Biochemist: The target is enamine deaminase RidA, with this sequence: MKESITKISKVDGVPIPRASYSVYSRVGNHLFLAGQVAMNPDTGEIPKSFADQCRLVLDNIKITLESAGTSMENILKTTVFLKDRAYHSELDEIYKGYFQNGFPARSTIVAKLMHEDFLVEIEAIVWVPD

The starting minibinder is: NQFSGLSTEEKKALIEILDIAARILTRAARAIAKAADAVNKLANASGGEDAEKLRALVKILKKIAMRLGKVAYRLTVQEQEAERLLQ

The predicted pose of the binder on its target:
Amino acid sequence: MKESITKISKVDGVPIPRASYSVYSRVGNHLFLAGQVAMNPDTGEIPKSFADQCRLVLDNIKITLESAGTSMENILKTTVFLKDRAYHSELDEIYKGYFQNGFPARSTIVAKLMHEDFLVEIEAIVWVPD
Amino acid sequence: NQFSGLSTEEKKALIEILDIAARILTRAARAIAKAADAVNKLANASGGEDAEKLRALVKILKKIAMRLGKVAYRLTVQEQEAERLLQ
């Protein structure tokens, strides 16, 4: 039997990629989510506050995983890119509310993001149950 | 491939149907997942037997949401395959 790779180019209610990448790729029970940024899928607007951006990013992840037949609880690892270390405690307060049964592995780093208005970007590696 | 014998017009119609169905099921999965979250919050504010019953409902709702998402995923894969065959 051959494991096939799928690459999903759009997900309803999630921003369509604006460059050469898929929303996620999947092989077998493993899903690799593209870095999610704080862009409103309907308007293209970027919220000004960190809290609004963080919730939008996490909501986009949640919506994408639900559309793939999995959930936030099946995230194996997140990587969090923050514009400034000052956002770490606010990130953690919001982030913890998205998980009910323990937390995935996480790397958190400070990075210059691809748009000056982005304050946070999150990617994930996710389990998809049979 | 199950689509390779279809005409161009049949493939276009199939793409449209698969897209609509996938979007409907995705939205249904999200609605049920949101309901599960709301029931979970109620369970956390409840005690005893009521909390136990509400948590059991959360498990059922989450299972339904995942099943709907799996069908939406399969339809999306089929839609993208049909689009590839038009090219």
């Amino acid at each position: 039997m051959k494991e096939s790779i799928t690459k999903i180019s759009k997900v309803d209610g999630v921003p369509i990629p604006r460059a050469s990448y898929s929303v996620y790729s999947r092989v077998g029970n493993h899903l690799f989510l593209a870095g999610q940024v704080a862009m409103n899928p309907d308007t293209g607007e970027i919220p000004k506050s960190f809290a609004d951006q963080c919730r939008l990013v996490l909501d986009n992840i949640k919506i994408t995983l639900e559309s793939a037949g999995t959930s936030m609880e099946n995230i194996l690892k997140t990587t969090v890119f923050l514009k400034d270390r000052a956002y770490h405690s606010e990130l953690d307060e919001i982030y913890k509310g998205y998980f009910q049964n323990g937390f995935p592995a996480r790397s958190t780093i400070v990075a210059k993001l691809m748009h000056e208005d982005f304050l946070v970007e999150i990617e994930a590696i996710v389990w998809v149950p049979d | 491939n199950q689509f390779s014998g279809l005409s161009t017009e049949e493939k276009k119609a199939l793409i449209e149907i698969l897209d609509i169905a996938a979007r409907i099921l995705t939205r249904a999965a999200r609605a049920i997942a949101k309901a599960a979250d709301a029931v979970n919050k109620l369970a956390n504010a409840s005690g005893g037997e009521d909390a136990e019953k509400l948590r059991a409902l959360v498990k059922i709702l989450k299972k339904i949401a995942m099943r709907l998402g799996k069908v939406a995923y399969r339809l999306t894969v089929q839609e993208q395959e049909a689009e590839r065959l038009l090219q």

Structural biologist: All structures and binding outcomes here are computed predictions, not measurements.

Biochemist: How does the binder fare with Asn40→Leu + Gly69→Ala?

Structural biologist: It ranks far worse than the start. Position 40, in helix 1, only grazes target Gln100 either way. Ala69, in helix 2, settles against target Ser67, but binder Ala33, Lys62 and Tyr73 each lose a contact. The added methyl may crowd the interface, though neither mutation is isolated.

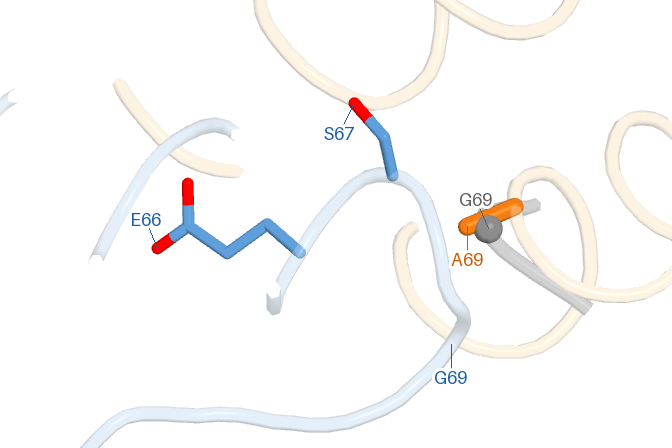
Gly69→Ala near target Glu66, Ser67 and Gly69, with the old side chain gray, the new orange and target residues blue. In every panel, a dashed line is a polar contact in that particular model; a bond that most other predictions lack is treated as absent in the text.

Biochemist: What about Met66→Gln + Tyr73→Ser?

Structural biologist: That is predicted to be very damaging. Gln66 gains a hydrogen bond to target Asp130's backbone, but little Ser73 cannot replace a ring that lies against target Ile8, Tyr24, Arg26 and Ala68. Uncovering that patch is the likelier cause.

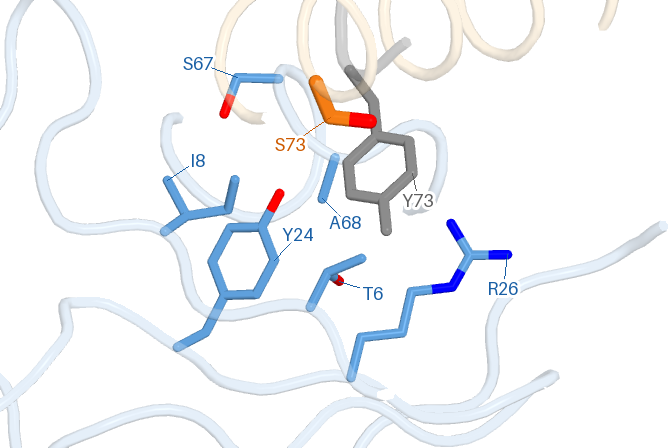
Tyr73→Ser beside target Thr6, Ile8, Tyr24, Arg26 and Ala68.

Biochemist: And Ala33→Ser + Ala82→Leu?

Structural biologist: This mutant ranks better and becomes the working design. Where Ala33 simply touches target Glu66, serine's hydroxyl makes a hydrogen bond, although binder Arg30 loses its bonds to target Asp12. Position 82 has no lasting target contact either way, but leucine could still contribute.

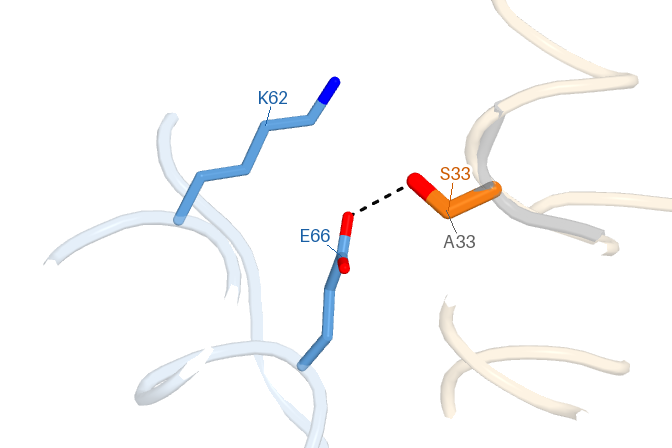
Ala33→Ser with target Lys62 and Glu66.

Biochemist: What does Arg30→Gln + Gln80→Ile do?

Structural biologist: It scores far below the working design. Gln30 hydrogen-bonds to target Asp12 and Ser67, but nonpolar Ile80 forfeits glutamine's hydrogen bonds to target Ser9 and the Lys7 backbone. Binder Thr76 and Glu79 also disengage, suggesting that this end of helix 2 loosens.

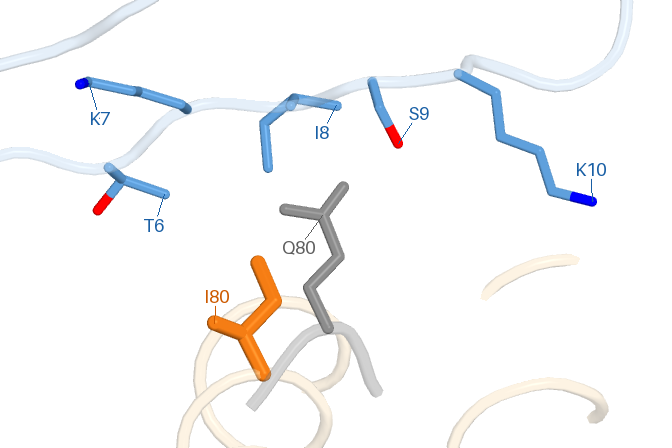
Gln80→Ile along target Thr6 through Lys10.

Biochemist: And Gly69→Phe alone?

Structural biologist: It is predicted to weaken binding greatly. The ring presses against target Glu66 and Ser67, which glycine only skims. Binder Arg30 gains polar contacts but leaves target Ile63, while binder Thr26 and Ser33 lose contacts. Glycine probably lets both helices seat properly.

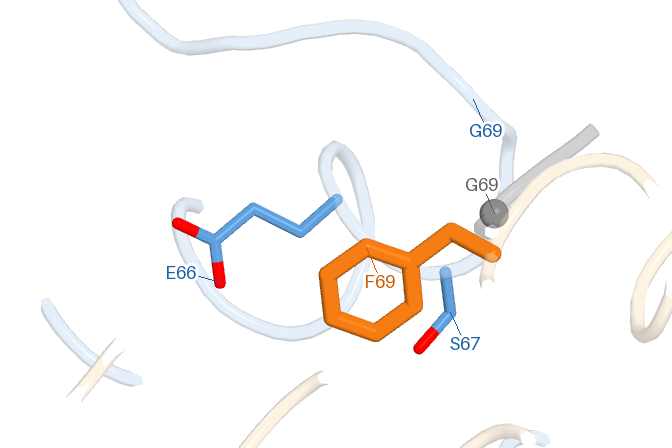
Gly69→Phe facing target Glu66, Ser67 and Gly69.

Biochemist: How about Arg27→Lys + Asp37→Pro?

Structural biologist: That ranks worse. Lys27 preserves the salt bridge to target Asp12, whereas Pro37 gives up the one to target Lys62. Proline may also distort helix 1.

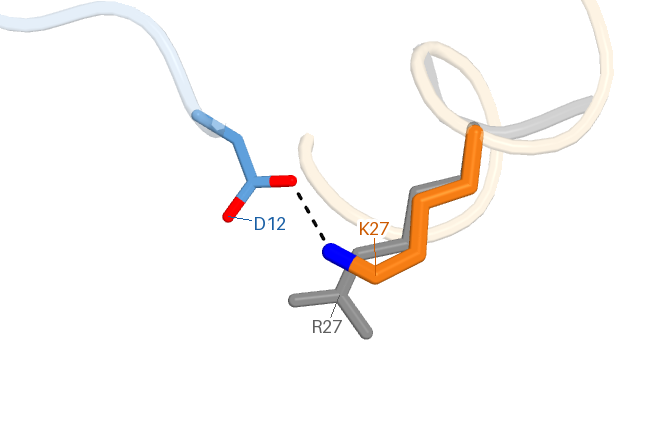
Arg27→Lys next to target Asp12.

Biochemist: What happens with Tyr73→Phe?

Structural biologist: It is predicted to be tolerated, ranking about level, so tyrosine stays. The hydrogen bond to target Thr6 disappears while all the ring's packing survives, suggesting that the ring matters more than its hydroxyl.

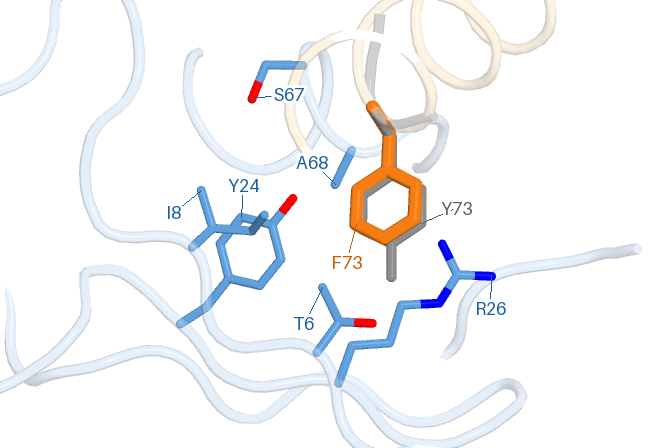
Tyr73→Phe among target Thr6, Ile8, Tyr24, Arg26 and Ala68.

Biochemist: And Val77→Phe?

Structural biologist: This mutant is predicted to bind much more weakly. Both side chains rest on target Thr6, and binder Asn40 even gains a hydrogen bond to target Gln100. The contacts don't explain the drop.

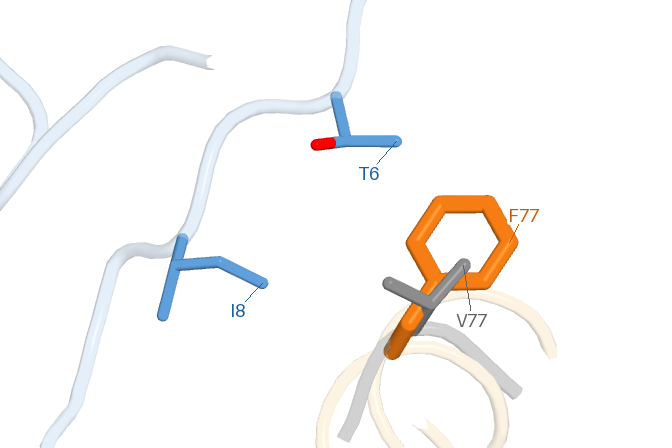
Val77→Phe near target Thr6 and Ile8.

Biochemist: What of Tyr73→Trp + Gln80→Trp?

Structural biologist: It ranks far worse, and its placement on the target is too uncertain to read contacts from. Two bulky indoles may not fit where tyrosine and glutamine meet the target around Ile8.

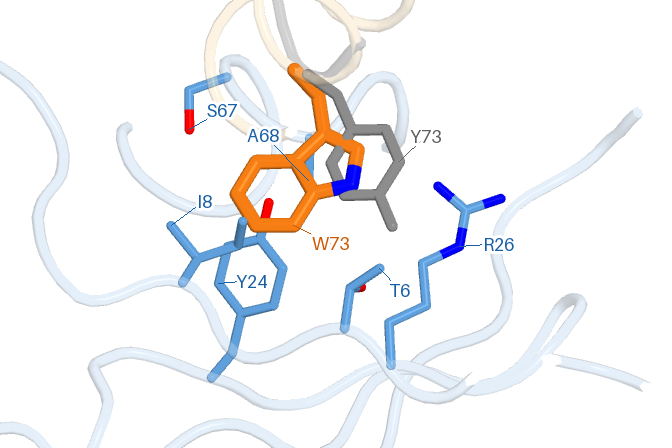
Tyr73→Trp, overlaid on the earlier design's pose, near target Ile8, Tyr24 and Arg26.

Biochemist: How does Lys62→Gln + Ala72→Thr compare?

Structural biologist: It scores about the same and is not kept. Gln62 drops lysine's hydrogen bond to target Gln100, while Thr72 meets target Ser67 more fully than alanine. Binder Thr26 shifts from target Ser67 to Asp12. Gains and losses may cancel.

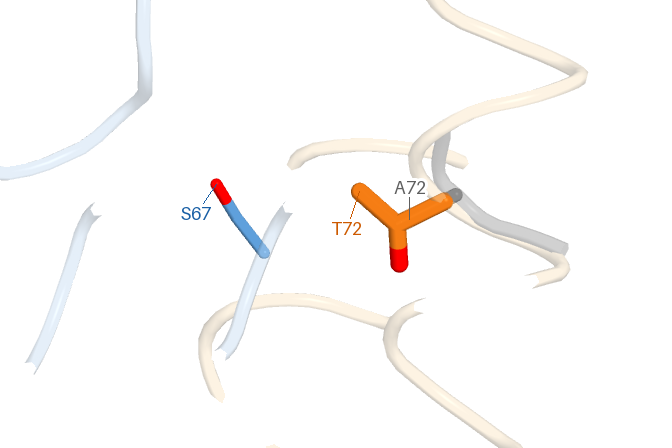
Ala72→Thr beside target Ser67.

Biochemist: And Asn40→Ser + Val77→Leu?

Structural biologist: That is predicted to weaken binding. Ser40 loses asparagine's faint contact with target Gln100. Leu77 reaches target Ile8 as well as Thr6, but binder Tyr73 comes off target Ala68, so leucine may nudge the neighboring ring.

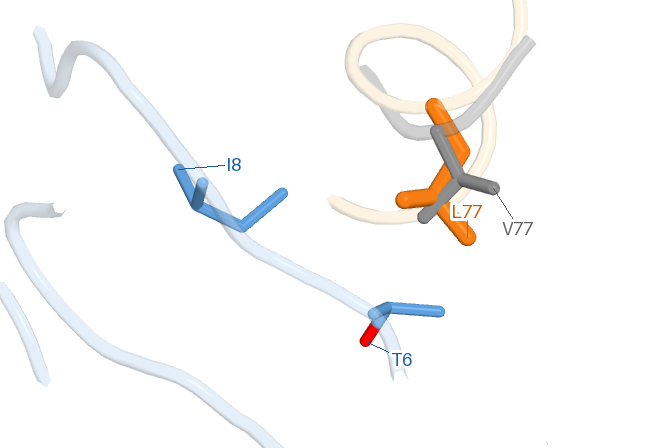
Val77→Leu with target Thr6 and Ile8.

Biochemist: What about Gly69→Asn + Val77→Asp?

Structural biologist: It scores far below the working design, with no reliable bound arrangement. Asparagine may crowd the space glycine leaves, and aspartate puts a charge where valine lies against target Thr6. Either could be responsible.

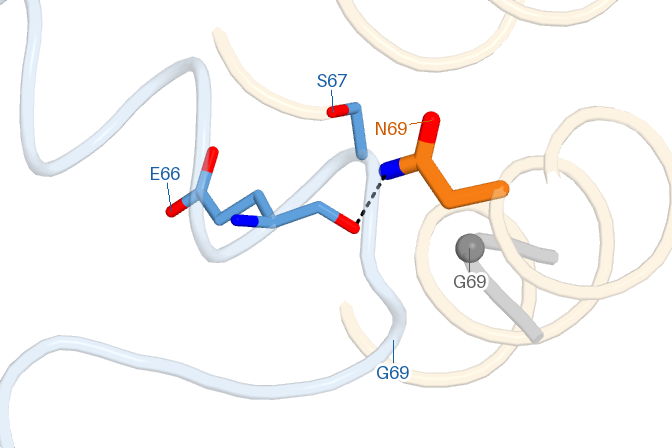
Gly69→Asn near target Glu66, Ser67 and Gly69.

Biochemist: And Thr26→Ser + Met66→Glu?

Structural biologist: The pair is predicted to be advantageous and is carried forward. Ser26 turns packing against target Ser67 into a hydrogen bond. Binder Glu66 retains methionine's contact with target Pro129, though not Gly69. Binder Arg30 regains its bonds to target Asp12, and binder Lys70 adds one to target Asp130's backbone. These polar links may explain the gain, but neither mutation can be credited alone.

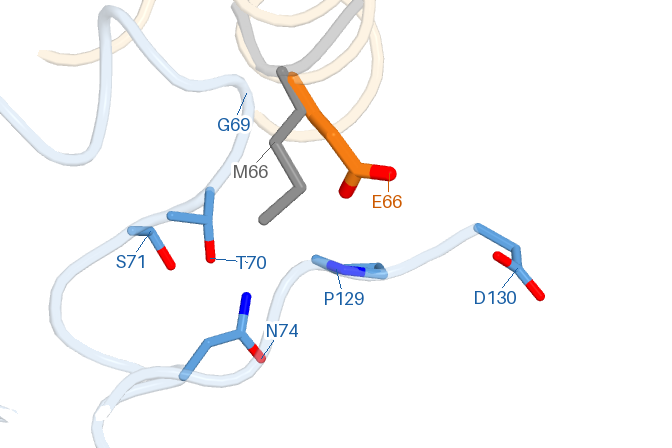
Met66→Glu near target Gly69, Pro129 and Asp130.

Biochemist: What does Arg30→His do?

Structural biologist: It is predicted to strengthen binding and joins the working design. Histidine gives up arginine's salt bridge and backbone hydrogen bond with target Asp12. It nestles against the target helix at Ile63, Glu66 and Ser67, hydrogen-bonding to the latter two. A compact polar ring apparently suits this partly polar surface better than a long cation.

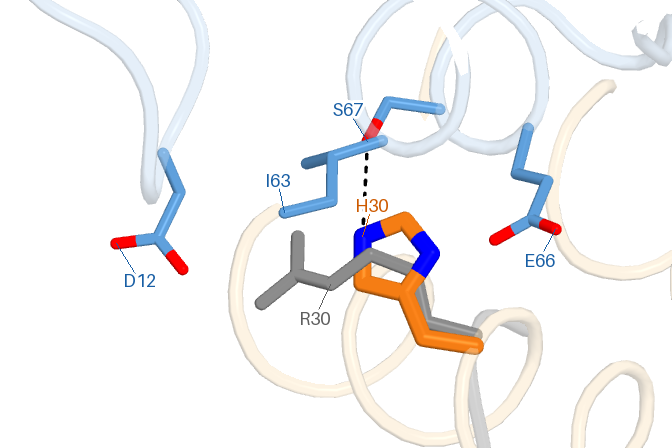
Arg30→His with target Asp12, Ile63, Glu66 and Ser67.

Biochemist: How about His30→Arg + Asn40→Leu?

Structural biologist: It ranks worse. Arginine recovers target Asp12 but abandons target Glu66. Leu40 leans on target Gln100, which loses its hydrogen bond with binder Asp37. Given the previous mutant, removing histidine probably explains at least part of the decline.

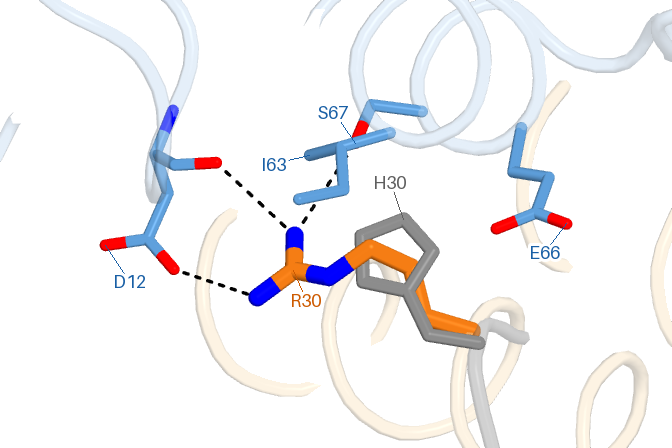
His30→Arg with target Asp12, Ile63, Glu66 and Ser67.

Biochemist: And His30→Lys + Asn40→Tyr?

Structural biologist: This one is predicted to bind more weakly. Lys30 retains only target Ile63, losing both of histidine's hydrogen bonds. Tyr40 makes fuller contact with target Gln100, apparently without compensating.

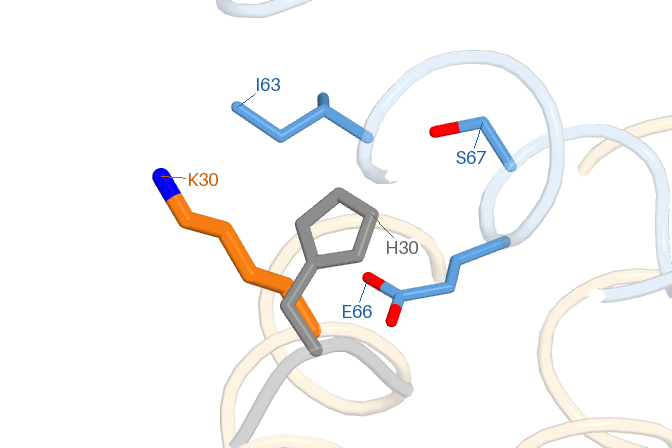
His30→Lys beside target Ile63, Glu66 and Ser67.

Biochemist: Which design comes out best overall?

Structural biologist: The one carrying Thr26→Ser + Arg30→His + Ala33→Ser + Met66→Glu + Ala82→Leu. It ranks far better than the start, with a confidently predicted interface. Its sequence is: NQFSGLSTEEKKALIEILDIAARILSRAAHAISKAADAVNKLANASGGEDAEKLRALVKILKKIAERLGKVAYRLTVQEQELERLLQ

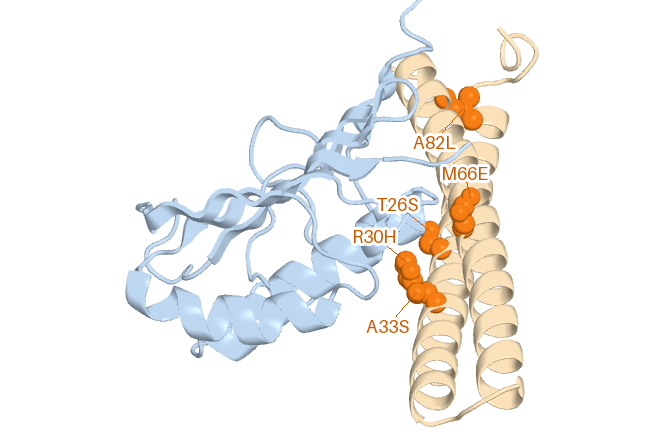
The final complex, with the target pale blue, the binder pale orange and the changed side chains as orange spheres.

Biochemist: So what does this target want from a binder?

Structural biologist: On helix 1, the predictions favor compact hydrogen-bonding side chains facing target Lys62, Glu66 and Ser67. His30 has the clearest support, since Ser26 and Ser33 each arrive with another mutation. Around them, binder Asp19, Arg27 and Asp37 complement the charges of target Lys10, Asp12 and Lys62, respectively.

On helix 2, they favor glycine at 69, tyrosine or phenylalanine at 73 to cover the patch around target Ile8 and Tyr24, valine at 77, and glutamine at 80 to hydrogen-bond with the target backbone. Binder Lys70 holds the target's C-terminal backbone, and binder Glu79 pairs with target Lys10.

They disfavor added bulk at binder positions 69 and 77, most clearly phenylalanine. Paired mutants also caution against proline at 37, serine or tryptophan at 73, aspartate at 77 and hydrophobic replacements at 80. Extra packing by one side chain is no assurance of tighter predicted binding, especially when its neighbors lose their contacts.